A helical minibinder against a pyridoxamine 5'-phosphate oxidase domain protein

Arginine is the most distinctive residue of this site, projecting from helix, strand and loop around a patch of aliphatic side chains, prolines and serines. The target is a pyridoxamine 5'-phosphate oxidase N-terminal domain-containing protein from unclassified Chloroflexota, and a 90-residue minibinder meets it with two helices.

Target sequence: MPALPCDPAGATLSTAQRRFLVDARRAILATIDDRGWPRPVPICYVLLGEDRPVLWTPIDEKPKRVHDPMHLARIRDISSRPAVAVLVDRWSEDWSELAWLRLHGRARVLPQPAGDVLEALRDKYSQYREHRLEARPIIRIELERVTSWGRLA

Starting binder sequence: GNAEVRELFQMLAANVAYYEKNKGIKSLDFVVIFLEGLIERGKRLRKQAIAAGEEEDARELKELLKKLRAKLKEVKKLLKKRKAEAAAAN

Predicted starting complex, target first:
């Protein structure tokens, strides 16, 4: 049998996995709180990079949103415990069409997005052109494992 | 391990650079929460390093924690001042 890749959990995205992840509009991000419990929240995101894909998700996703304790909780969780999971799924009453993709990775909170990341977010979600994301923190997630199931294509 | 120690130093440096240029209340709130999280991670990593007999990592983390705590105290003091100024102006 040929040797497995260096990252046996599939750190490299297949074409089908990448397309499924890129095309989806919402994912669930799970962080670890100070008691060790998972804290899942819906997110918008972009995937950048071909050889080492990185997922980026902003914290302040709506215009004129004031400080939300849930946004601050994400920052605290990730700064303390950087292991995260991301789930994307497709629901259908035709179960032959069901699919999901789960990422495990390490997250970092950066004080503000780089220009290319911000433009990618605004290209995917035109609503973000009305947000002041330049002055807000952003989450960068390096992918370590990818697992998927079902009809990705 | 040593990669995680290096990451913490890099994150402290990035946070300090951001703080130096951003002194509004919202920015300072972010910096406080970020530094608090880094302190918790550093404490956990130091406990692990001590248990593993990794003396150099433990020593570096002790120094890093001192820097993190000092910066947090400085930022909290400025944040309190900014909040008092905003309340008085209103």

All structures here are predicted, and every binding outcome is computed from them rather than measured. Each mutant is made from the best design so far and compared with it, and all mutations are in the binder.

Mutant 1. G37Q adds a side chain on helix 2, where glycine only grazes target R76, S79 and S80. The mutation is expected to hurt greatly. No reliable pose emerges, so there are no new contacts to read, but the binder and target helices probably pass too closely here to admit glutamine.

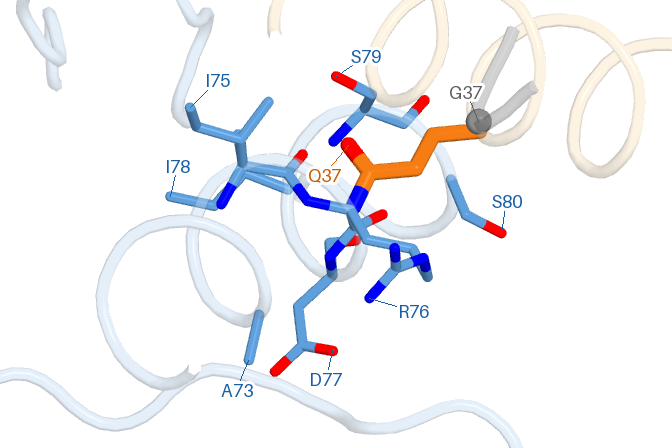
G37Q, laid onto the earlier design's pose near target R76, S79 and S80, with the old residue gray, the new one orange and the target's residues blue. Each close-up shows one of several predicted models, with close polar atoms joined by dashes; the text goes by what most predictions agree on, which may be fewer bonds.

Mutant 2. E7Y replaces a helix 1 glutamate that forms salt bridges with target R106 and R108. This mutant is predicted to bind far more weakly and cannot be placed with confidence. Tyrosine is bulky and neutral, and the arginines likely need a compensating negative charge.

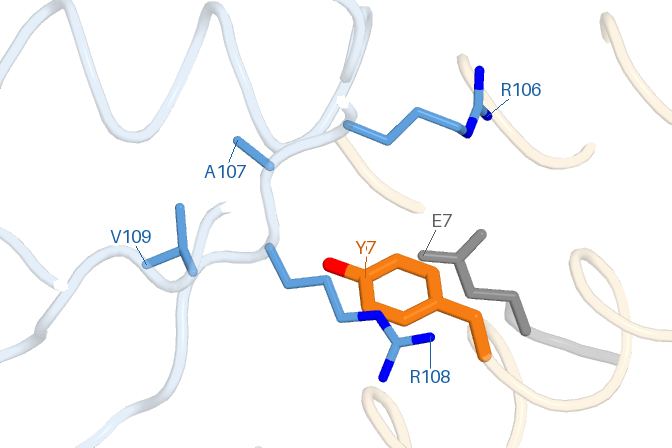
E7Y beside target R106, A107, R108 and V109.

Mutant 3. F34T removes a helix 2 ring that rests against target S79 and V109. The change is computed to be highly favorable and is carried forward. Threonine makes only light contact with target I75 and S79, which suggests that the ring was crowding the interface and that a smaller residue lets the helix settle.

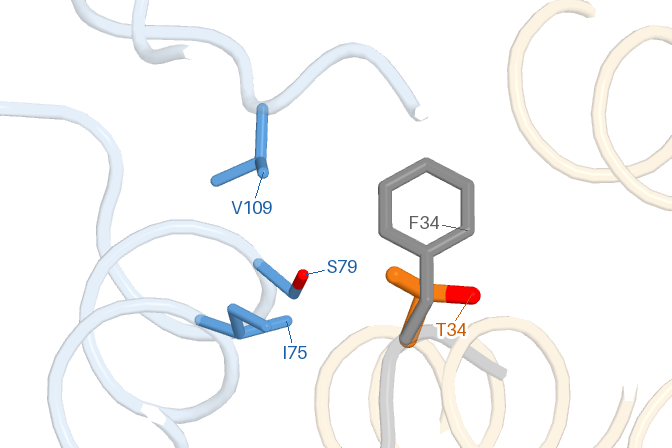
F34T with target I75, S79 and V109.

Mutant 4. E40T shortens a helix 2 residue that just reaches target S80. Predicted binding is about the same, and E40 stays. Threonine sits more snugly against S80, but binder R44 loses a hydrogen bond to that serine, so gain and loss may cancel. Binder K26 also ceases to lie near target R136.

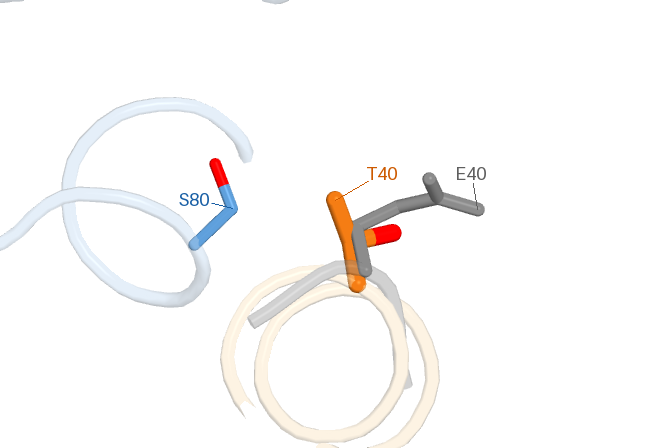
E40T next to target S80.

Mutant 5. A14E places an acid on helix 1, where alanine has no lasting contact with the target. The mutant is predicted to bind more tightly and becomes the best design so far. E14 forms a salt bridge with target R108, which binder E7 gives up. Providing target R106 and R108 with a carboxylate each is plausibly better than making them share one.

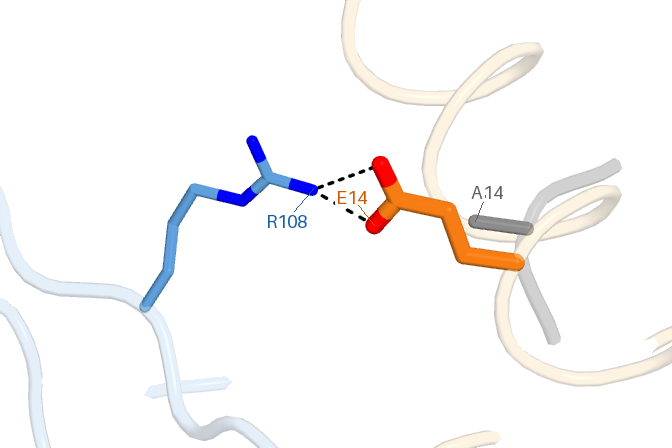
A14E with target R108.

Mutant 6. F30N alters a helix 2 phenylalanine that now lies against target I75, V109, L110, P111 and P137. Much weaker binding is predicted. Asparagine keeps only I75 and P137, and a small polar amide seems a poor cover for this broad nonpolar patch.

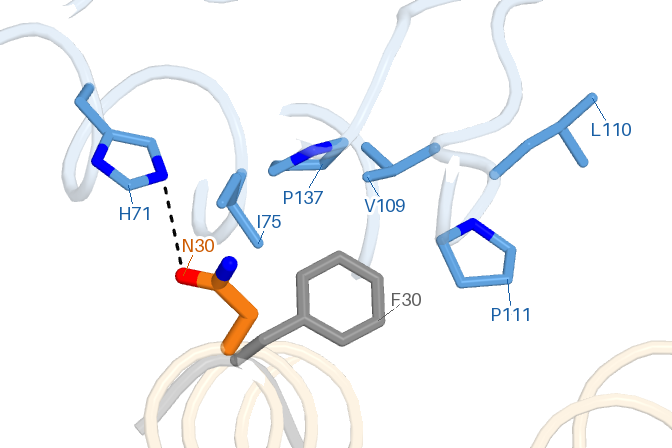
F30N among target I75, V109, L110, P111 and P137.

Mutant 7. G1S changes the binder's first residue, in a loop with no persistent target contact. The computed effect is neutral, and glycine is retained. Serine finds no partner either. The salt bridge from binder E4 to target R106 disappears, suggesting that this pair contributes little.

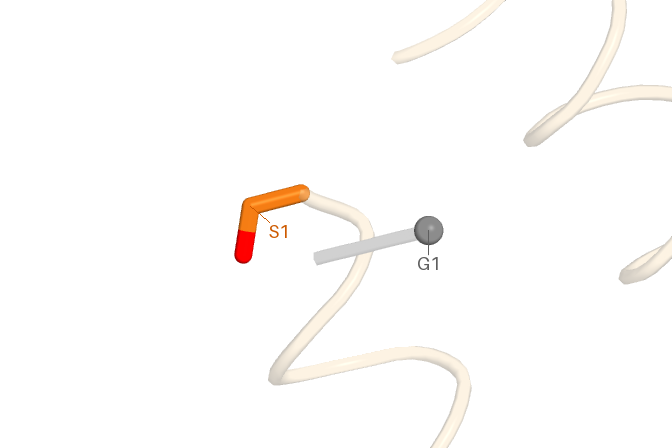
G1S, with the old binder laid onto the new pose and no target residue close enough to draw.

Mutant 8. Y18L exchanges a helix 1 tyrosine that leans on target P111. The mutation is computed to be unfavorable. Leucine makes no regular contact, and binder F30 loses touch with target L110. Aromatic rings pair well with proline, and this one may also steady the neighboring nonpolar contacts.

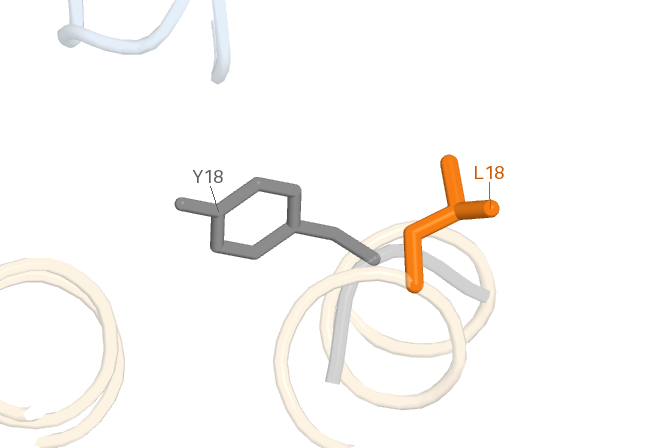
Y18L, with the old binder overlaid on the new pose and no target residue within drawing range.

Mutant 9. R41L replaces a helix 2 arginine that lies across target S80 and P82, close to the like charge of target R106. The change is expected to hurt severely, and the model yields no dependable pose. Whatever repulsion is relieved, the reach and hydrogen-bonding capacity of arginine appear to matter more.

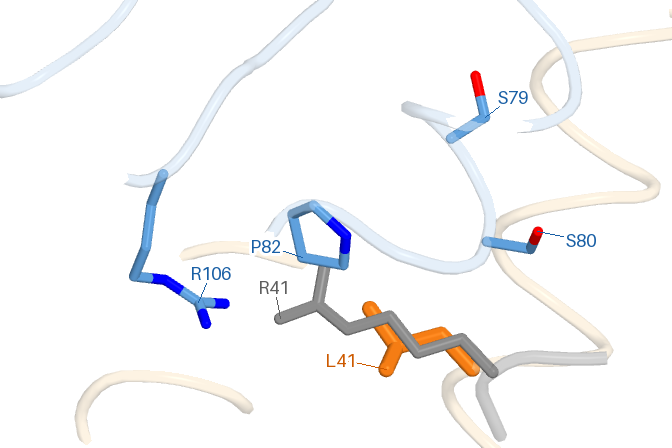
R41L with target S79, S80, P82 and R106.

Mutant 10. R44W puts an indole on helix 2, where arginine hydrogen-bonds to target S80, including its backbone, and lies alongside target R81 despite their like charges. Predicted binding weakens. Tryptophan holds no stable contact, probably because its rigid ring cannot present a hydrogen-bond donor where the flexible arginine does.

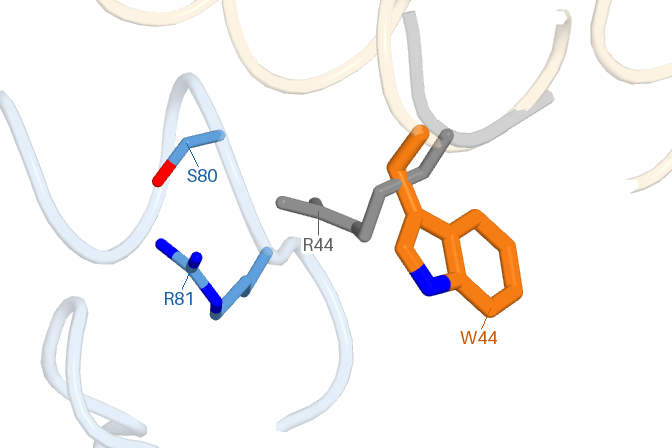
R44W beside target S80 and R81.

Mutant 11. K26V shortens a helix 2 lysine that touches target H67. This mutation is computed to be strongly unfavorable. Valine does not engage the target, and binder F30 loses its contact with target L110. A short, branched, uncharged residue may leave this end of the helix poorly seated.

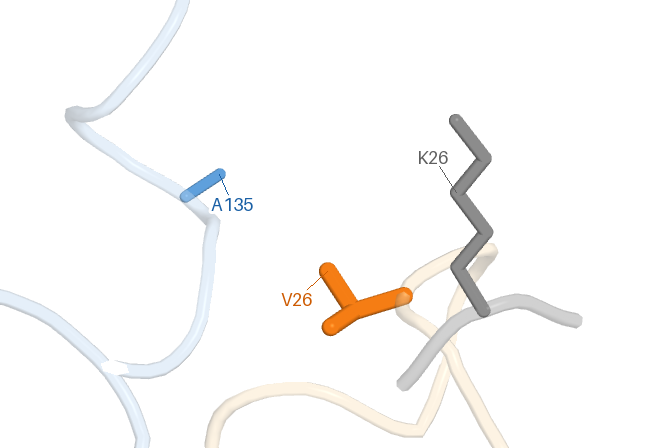
K26V near target A135, with the old binder laid onto the new pose.

Mutant 12. Q10S trims a helix 1 glutamine that has no consistent partner on the target. It is expected neither to help nor to hurt, and is not kept. Serine is likewise unengaged, as would suit a position outside the working interface.

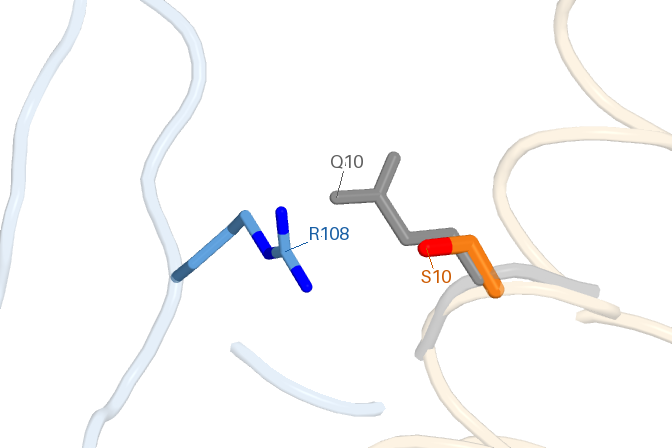
Q10S with target R108.

Mutant 13. E14R reverses the charge of the helix 1 glutamate paired with target R108. The mutant is predicted to bind more weakly. The salt bridge is gone and arginine finds nothing to replace it. With glutamate ranking above both alanine and arginine, negative charge is the likely asset at this position.

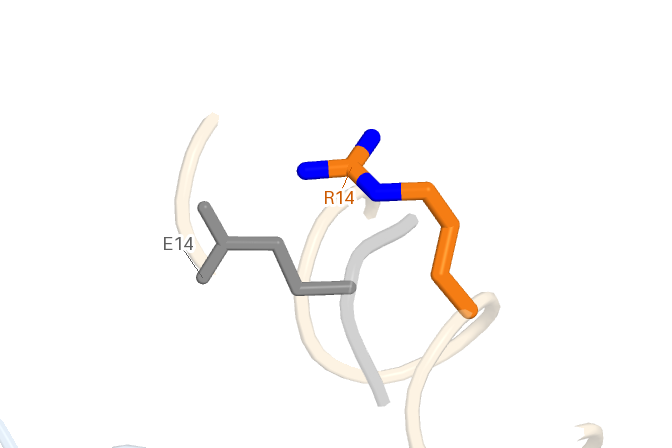
E14R, with the old binder superposed on the new pose and no target residue near enough to show.

Mutant 14. R44Q substitutes a neutral amide for the helix 2 arginine that bonds to target S80 and flanks target R81. The mutation is expected to hurt. Glutamine only brushes those residues. Binder E40 gains contact with S80 and a salt bridge with R81, while binder E4 loses its bridge to target R106. As with tryptophan, the missing hydrogen bonds seem the main cost.

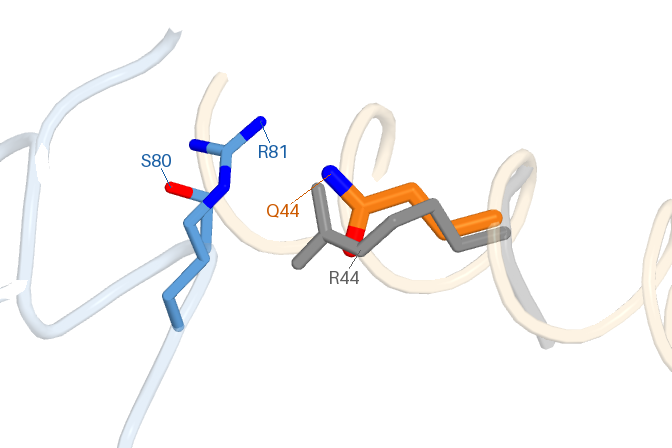
R44Q next to target S80 and R81.

Mutant 15. K26I and L38K change helix 2 together, at a lysine touching target H67 and a leucine skimming target S79. Far weaker binding is predicted for the pair. I26 has no lasting contact, K38 still skims S79, and binder F30 loses target L110. The resemblance to K26V points toward position 26, although L38K is not tested alone and may share the blame.

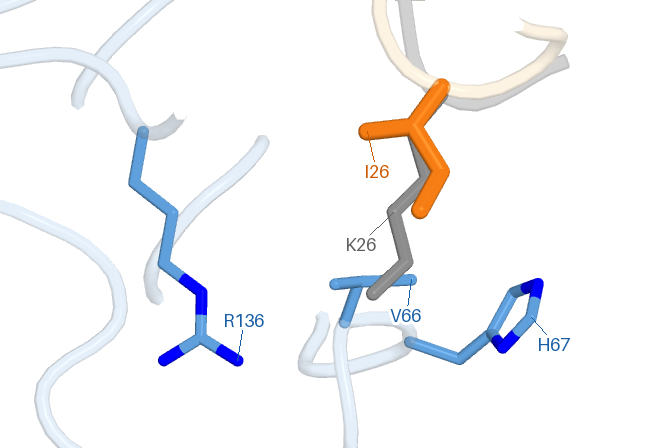
K26I with target V66, H67 and R136.

Mutant 16. F30M offers a flexible nonpolar chain in place of the helix 2 ring that spans target I75, V109, L110, P111 and P137. The exchange is computed to be unfavorable. Methionine, like asparagine, retains only I75 and P137. Its smaller penalty suggests that nonpolar character counts, but that covering the whole patch takes the breadth of a ring.

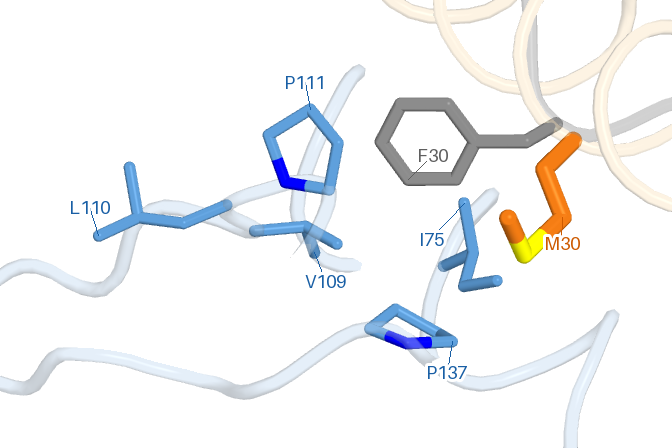
F30M among target I75, V109, L110, P111 and P137.

Mutant 17. M11L changes a helix 1 methionine in glancing contact with target R108, and I33A trims a helix 2 isoleucine set against target L72, I75 and R76. Together they are expected to help, and both are kept. L11 remains marginal, while A33 still meets L72 and I75. Binder K26 gains a salt bridge with target E61, binder D29 and L38 settle against target L72 and S79 respectively, and binder E4 loses its bridge to target R106. Alanine may let helix 2 approach more closely, but neither mutation can be credited alone.

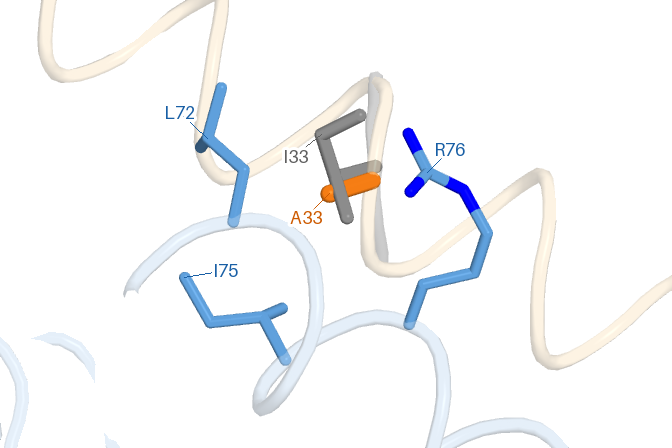
I33A with target L72, I75 and R76.

The best design overall is mutant 17, which carries M11L, A14E, I33A and F34T. It is predicted to bind far more tightly than the start, and its interface is modelled with confidence.

Final binder sequence: GNAEVRELFQLLAENVAYYEKNKGIKSLDFVVATLEGLIERGKRLRKQAIAAGEEEDARELKELLKKLRAKLKEVKKLLKKRKAEAAAAN

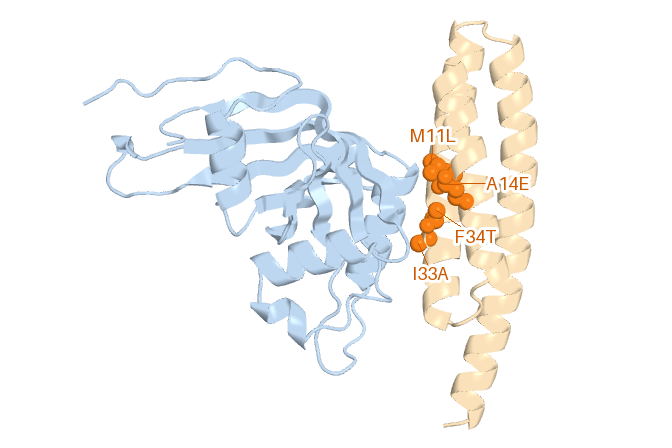
The whole final complex, with the target pale blue, the binder pale orange and the side chains that differ from the start shown as orange spheres.

The predictions favor a binder whose helix 2 lies close against the target helix, with one broad aromatic side chain, F30, covering the patch formed by target I75, V109, L110, P111 and P137. The binder positions that follow appear to need small residues: threonine at 34, glycine at 37 and, less certainly, alanine at 33. Long basic side chains are preferred on either side. In the final model, binder K26 pairs with target E61, binder R41 hydrogen-bonds to the backbone of target I78 and S79, and binder R44 bonds to the backbone of target S80.

On helix 1, the predictions favor glutamates at 7 and 14, facing target R106 and R108, and tyrosine at 18 against target P111. Binder positions 1, 10 and 40 are indifferent to the substitutions tried. The changes to avoid are bulk at 34 or 37, loss of the rings at 18 and 30, loss of the acids at 7 and 14, and removal of binder K26, R41 or R44 merely because the target is rich in arginine.